# Side-chain changes in a minibinder against an Alphaproteobacteria toxin

The target is a toxin from Alphaproteobacteria, or possibly one domain of it: MPVKRTPQAEADLINIFLESAQRFGTKQAEIYAAKLSACFELLETMPSMARERLEISPPVRVHFHGSHVIVYAVEGDDILLLRVLHERRDWERELQ

The starting binder has 87 residues: DEEEEEDLEEADRLAEEFREAVKAGDEEKAAEIFRKFLDVVGGLSSELLIEEARRLHELAQDAGASARTLRLMFELFIRLLRRRRAR

Predicted structure:
């Protein structure tokens, strides 16, 4: 079962793929997507590895991978991906 | 290219039908329309194909498409890209 995702997170991932495909070709885009998926699986095994950011309401957890910021919440034993944003964006403001 | 222009015009019509299906929450219809869209744009240059895919993705996002719908669209698009690369 793939990691649970909000519609916004799904759209973020698709945007990342399309941008990568346009810039670097579809093969590189698929490679990066696989790396992101492996990262999501790791987060699911250790949901608390990133600390909770209480300054954001509701609180989220933030993990950096490559040039992107993975924003997620813990739901029981699983995680829910909320957003996947480019690290050079003002992602903290976008979460508010 | 007159054939390419006709394909883009058909893609525009399908994009509008797609937007309405997504707004209505009709995921099955949205998927059907998206498959037709991919048939129409699948012969375009890689640059135009990616541009059309980005446009429809933005339309789906703006229209409030569910995570399930977005995922299905992406899977279908990936299958198209793989078929083109294999040729």
């Amino acid at each position: 079962m793939p990691v649970k995702r909000t519609p916004q997170a799904e759209a973020d991932l698709i945007n990342i793929f399309l941008e990568s495909a346009q810039r670097f070709g579809t093969k590189q885009a698929e490679i990066y997507a696989a790396k992101l998926s492996a990262c999501f699986e790791l987060l699911e095994t250790m949901p608390s590895m990133a600390r909770e950011r209480l300054e954001i309401s509701p609180p989220v957890r933030v993990h950096f991978h490559g040039s992107h910021v993975i924003v997620y919440a813990v739901e029981g034993d699983d995680i829910l991906l909320l957003r996947v944003l480019h690290e050079r964006r003002d992602w903290e403001r976008e979460l508010q | 290219d007159e054939e390419e222009e006709e394909d883009l015009e058909e893609a525009d019509r399908l994009a509008e039908e797609f937007r309405e299906a997504v707004k209505a929450g009709d995921e099955e219809k949205a998927a059907e329309i998206f498959r037709k869209f991919l048939d129409v744009v699948g012969g375009l240059s890689s640059e135009l194909l990616i541009e059309e895919a980005r446009r429809l993705h933005e339309l789906a996002q703006d229209a409030g498409a569910s995570a399930r719908t977005l995922r299905l669209m992406f899977e279908l698009f990936i299958r198209l890209l793989r078929r083109r690369r294999a040729r």

The target site is mostly helical, with a hydrophobic center of I14, F17 and L18 flanked by acidic E10 and E30. Binder helix 4 covers the center with F74, F77, I78 and L81, and forms salt bridges from R71 to target E10 and from R82 and R85 to target E30. On binder helix 3, R54 and H57 add hydrogen bonds.

All structures and binding outcomes here come from computational predictions of the complex, not from measurement.

## Mutant 1

A67P and R71F sharply reduce predicted binding relative to the starting design. Originally, A67 rests against target P7 and R71 pairs with target E10. The mutant has no reliable pose, but phenylalanine cannot form that salt bridge, a plausible part of the loss.

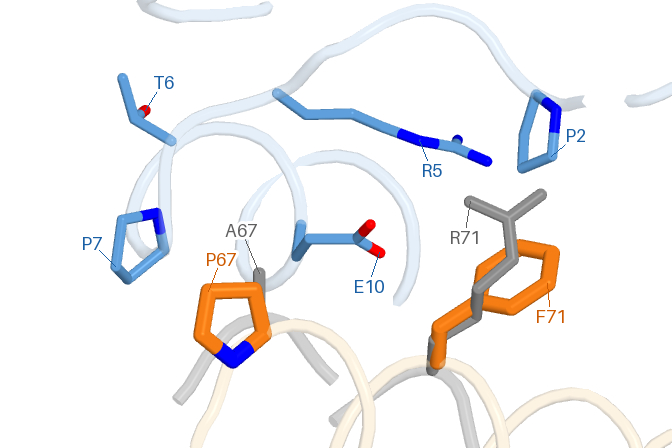
R71F and A67P near target P2, R5, P7 and E10, with old side chains gray, new ones orange and target residues blue. The close-ups each come from a single predicted structure, whose polar contacts are dashed; the discussion ignores those that don't recur across predictions.

## Mutant 2

With F77L, R82K and R85V, computed binding goes far down, and the binder's placement becomes uncertain. F77 had covered target L18, while both arginines paired with target E30. Lysine keeps one charge, but valine removes the other along with a hydrogen bond to target T26, probably loosening this end.

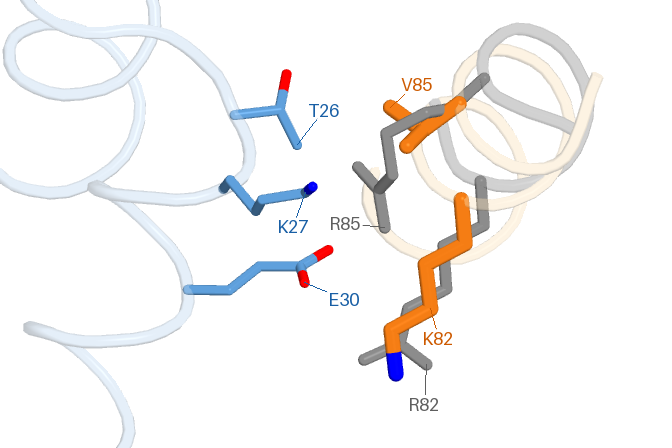
R85V and R82K beside target T26, K27 and E30.

## Mutant 3

L70V and F74Q greatly decrease predicted affinity, leaving no dependable complex. L70 had touched target P7, E10 and A11, and F74 target I14 and F17. Shortening one side chain and making the other polar may leave this largely nonpolar surface poorly covered.

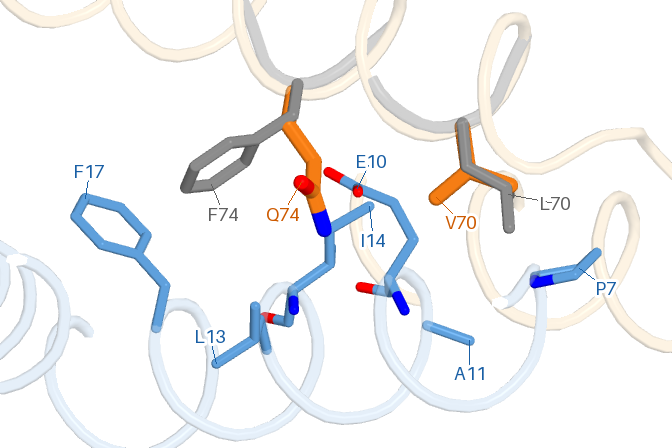
L70V and F74Q laid onto the earlier pose, near target P7, A11, I14 and F17.

## Mutant 4

S46E and F74L improve predicted binding, making this mutant the current lead. E46 reaches target T26, where serine had no steady contact, and L74 retains the contacts with target I14 and F17. Nearby, I50 gains target A21, L70 gains target I14 and F77 gains target F17, although H57 loses some contacts. The smaller leucine may let its neighbors settle closer, but either change could be responsible.

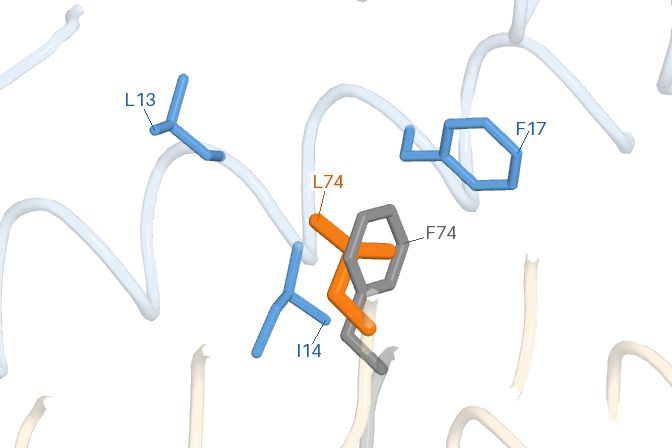
F74L against target L13, I14 and F17.

## Mutant 5

A67L and R85F send computed binding steeply down. No trustworthy pose emerges. Leucine may crowd target P7, which alanine already touches, and phenylalanine cannot replace the salt bridge from R85 to target E30.

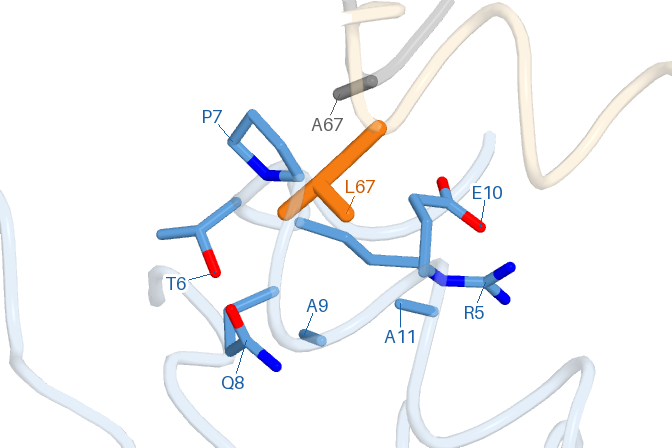
A67L superimposed on the earlier pose, near target P7, E10 and A11.

## Mutant 6

With A67G, F77Y and L81A, predicted affinity increases, and all three changes enter the current lead. G67 only grazes target P7 and E10. The ring at 77 keeps target F17 and trades L18 for I14, while A81 keeps target T26 but loses F17. Elsewhere, E46 gains hydrogen bonds to target T26, and I50 reaches target Q22. These gains may outweigh the lost packing.

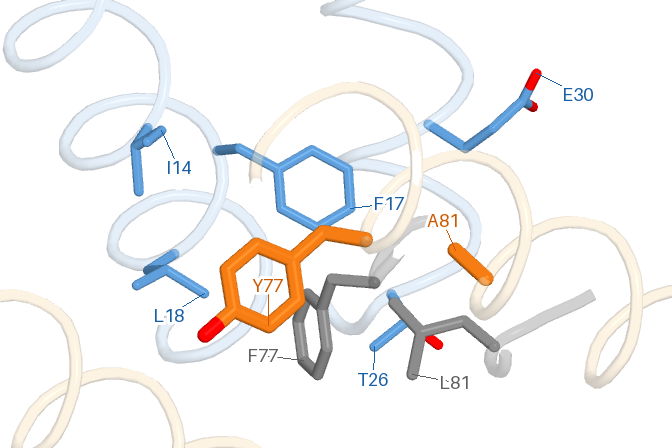
L81A and F77Y near target I14, F17, L18 and T26.

## Mutant 7

R54M, L59I and A81L raise computed binding and are carried forward in the current lead. M54 gives up arginine's hydrogen bond to target Q22 but lies along target L18, E19 and Q22. The restored L81 regains target F17, while position 59 has no steady contact before or after. Y77 also picks up target L18, though E46 loses its hydrogen bonds. Fuller coverage of the hydrophobic center is a reasonable explanation.

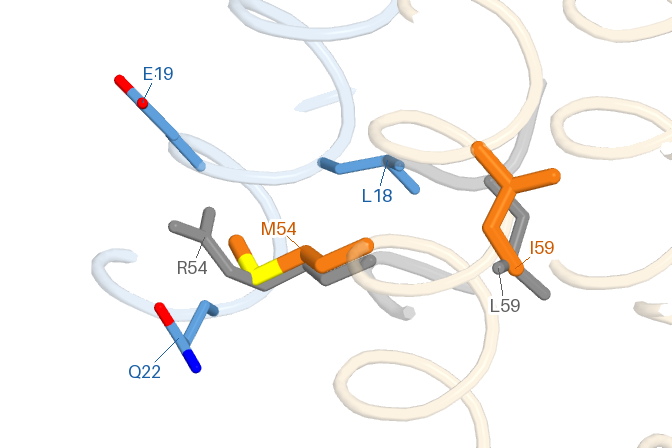
R54M and L59I, with target L18, E19 and Q22.

## Mutant 8

R55K, H57N and L70F reduce predicted binding. Position 55 makes no lasting contact, and F70 touches the same residues as leucine. N57 keeps the hydrogen bond to the target A11 backbone and adds one to target N15, but packs less broadly than histidine. Y77 also loses target F17, and E46 loses target T26. Despite new contacts elsewhere, the altered packing may fit less well.

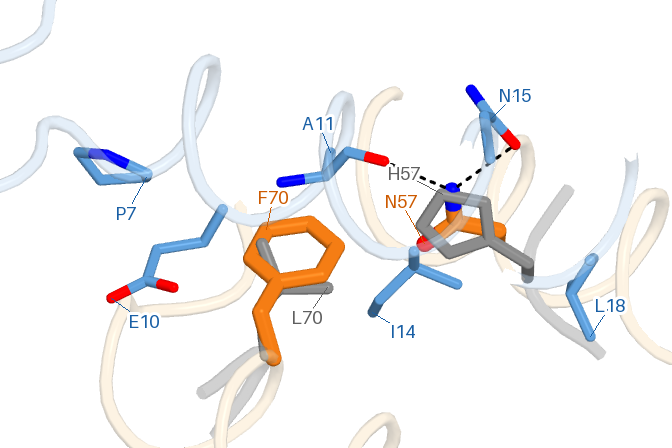
L70F and H57N near target P7, A11, I14 and N15.

## Mutant 9

After H57F and G67P, predicted affinity decreases sharply, and the complex cannot be modelled with confidence. Phenylalanine lacks the ring nitrogens that let H57 hydrogen-bond to the target A11 backbone. Proline may also fit poorly where glycine skims target P7.

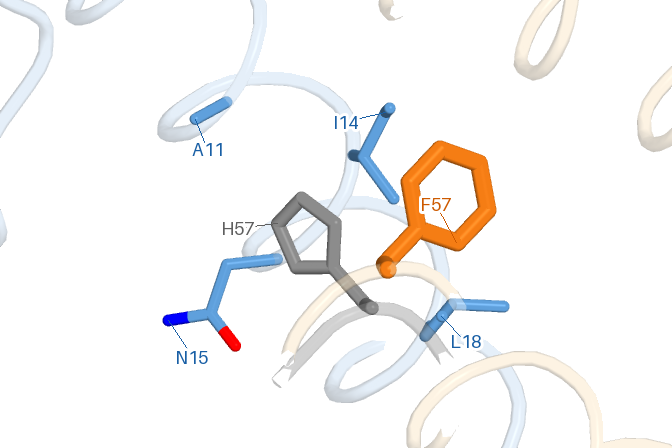
H57F placed on the earlier pose, beside target A11, I14 and N15.

## Mutant 10

E51H, M54N and G67H produce a large drop in computed binding, with no convincing pose. E51 and G67 had only brushed the target, whereas M54 spanned target L18, E19 and Q22. Short, polar asparagine may cover that stretch poorly, and H67 may crowd target P7.

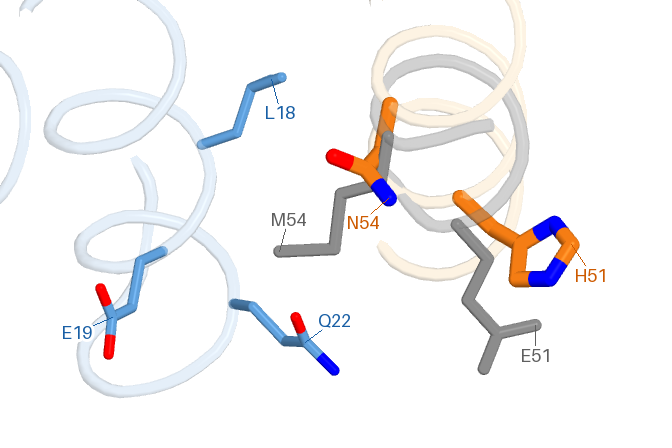
M54N and E51H beside target L18, E19 and Q22.

## Mutant 11

R71K, L74F and L81Y leave predicted binding greatly reduced and the pose unresolved. Lysine keeps the charge facing target E10 but has less reach. Both leucines had touched target F17, so two added rings might overfill that region.

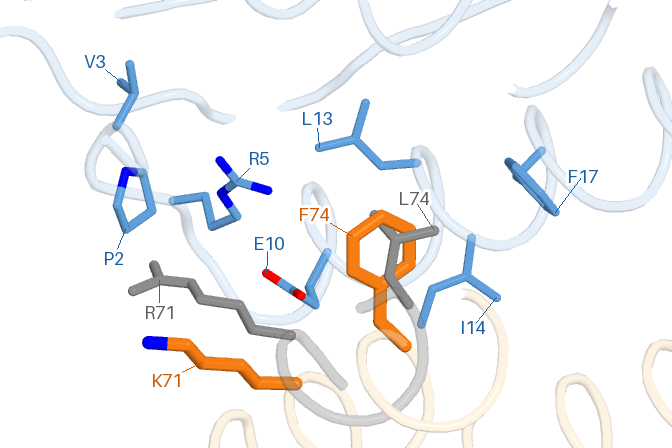
L74F and R71K near target R5, E10, I14 and F17.

## Mutant 12

With M54K, G67A and L70M, predicted binding is essentially unchanged, so the current lead stays. K54 preserves methionine's packing while adding a salt bridge to target E19 and a hydrogen bond to target Q22. A67 settles against target P7 as M70 leaves it, and Y77 loses target L18. The gains and losses appear to balance.

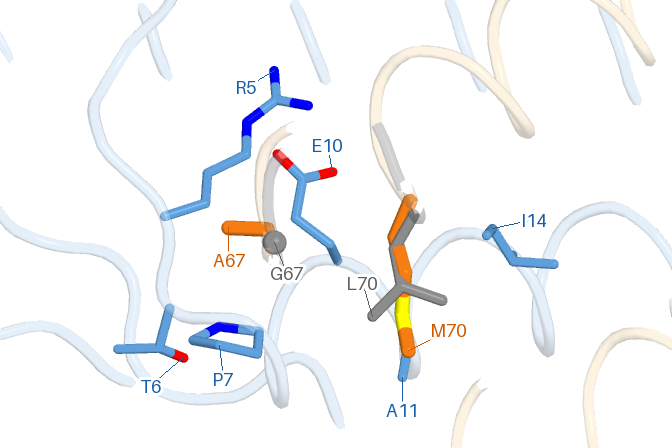
L70M and G67A near target P7, E10, A11 and I14.

## Mutant 13

I50V, A65K and M73Q strongly decrease predicted affinity, and no reliable arrangement results. Valine may fall short of target A21 and Q22, which I50 reaches. A65 and M73 had scarcely met target P7 and I14, respectively, so the contacts do not readily explain so large a loss.

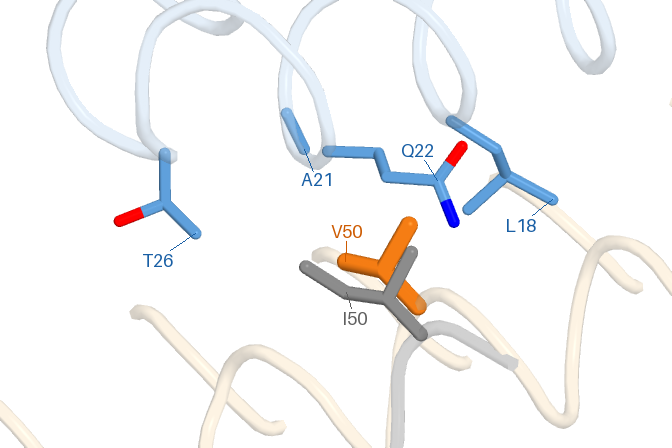
I50V overlaid on the earlier pose, near target L18, A21 and Q22.

## Mutant 14

When E46N and Y77V are introduced, computed binding goes down heavily. The pose is uncertain, but valine probably cannot span target F17 and L18 as tyrosine does. Replacing E46, which rests on target T26, may also contribute.

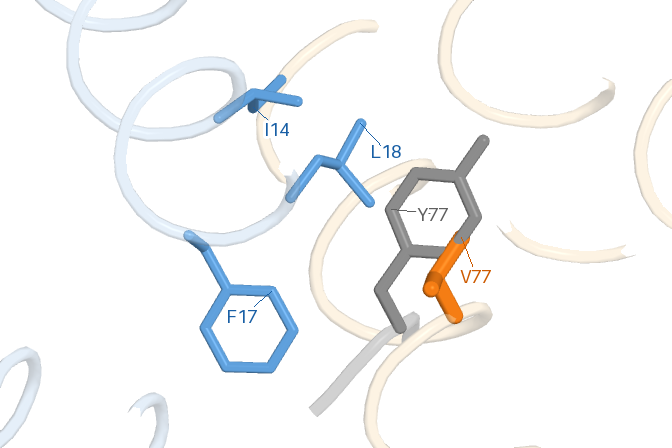
Y77V facing target I14, F17 and L18.

## Mutant 15

E4D, M54K and L70M leave predicted affinity about level and are not retained. Binder position 4 makes no steady contact. K54 again forms polar links to target E19 and Q22, while M70 loses target P7 and Y77 loses target L18. As in mutant 12, an extra salt bridge need not bring a net gain.

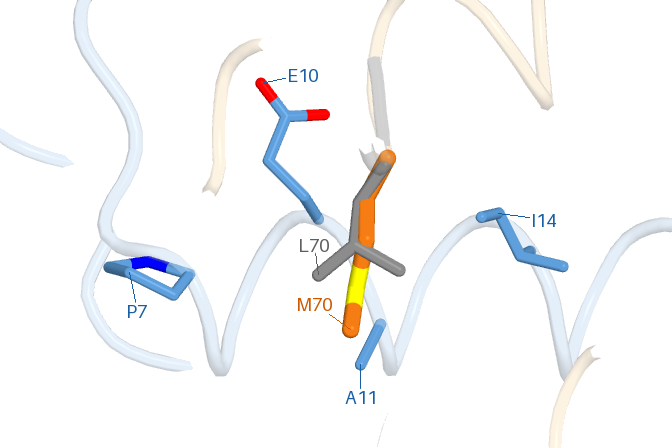
L70M beside target P7, E10, A11 and I14.

## Mutant 16

L74F, Y77V and R85Q severely reduce predicted binding. F74 still meets target I14 and F17, but V77 loses target F17 and hardly reaches L18. Q85 merely brushes target T26, forfeiting arginine's hydrogen bonds there and its salt bridge to target E30. The losses at 77 and 85 are the likeliest causes, though neither is tested alone.

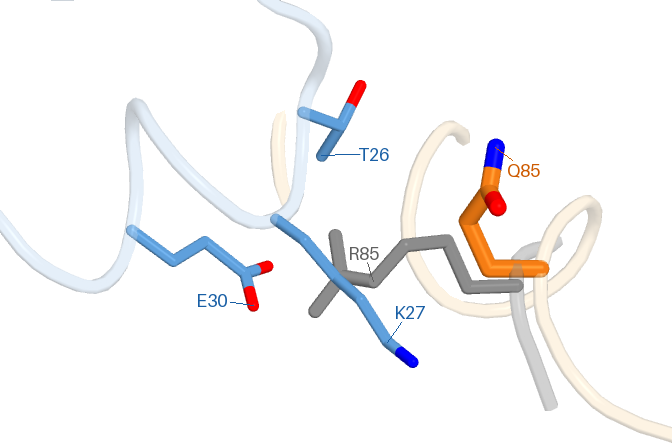
R85Q near target T26, K27 and E30.

## Mutant 17

With L70I, I78V and L81Y, computed binding falls far below that of the current lead, and no credible pose remains. Isoleucine branches closer to the backbone than leucine and may sit poorly among target P7, E10, A11 and I14. Valine shortens the side chain that met target F17 and E30, while tyrosine may crowd target F17 and T26.

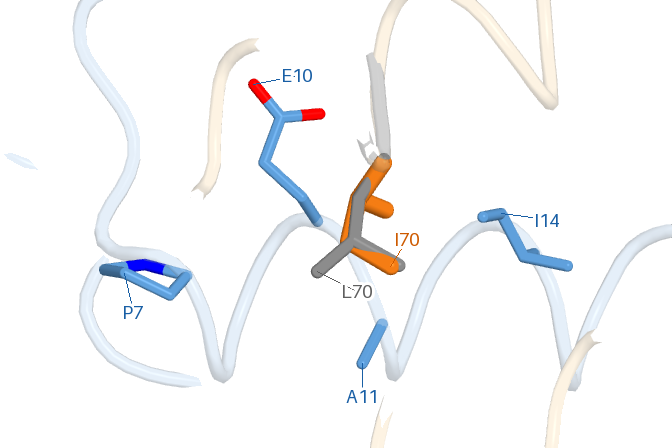
L70I laid onto the earlier pose, among target P7, E10, A11 and I14.

## The best design

Mutant 7 ranks highest, with predicted binding greatly improved over the start. It carries S46E, R54M, L59I, A67G, F74L and F77Y.

Its sequence is: DEEEEEDLEEADRLAEEFREAVKAGDEEKAAEIFRKFLDVVGGLSEELLIEEAMRLHEIAQDAGASGRTLRLMLELYIRLLRRRRAR

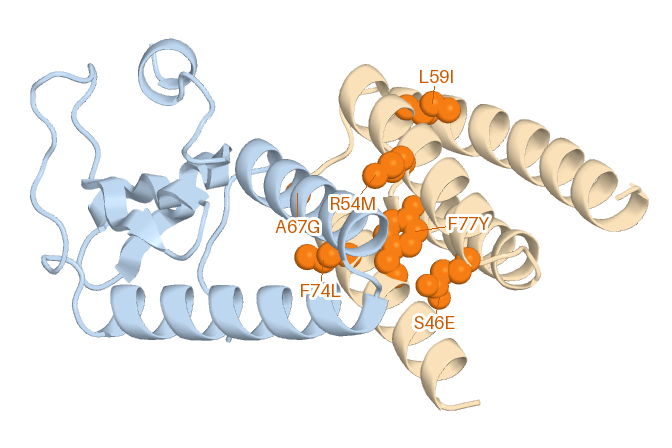
The whole final complex, with the target pale blue, the binder pale orange and side chains that differ from the start as orange spheres.

## What this target wants

The predictions favor broad coverage of target I14, F17 and L18 by binder L70, L74, I78, L81 and an aromatic ring at 77. Alongside these, they favor I50 against target A21 and Q22, and a long side chain at 54, either methionine or lysine.

Around this center, the best models keep polar anchors: binder H57 to the target A11 backbone, R71 to target E10, and R82 and R85 to target E30, with E46 and R85 meeting target T26. Binder position 67 stays small, as glycine or alanine.

The predictions disfavor mutants that remove those anchors, shrink position 77 to valine or leucine, put tyrosine at 81, or place proline or a bulky residue at 67. Because every mutant combines changes, each single-position preference remains an inference.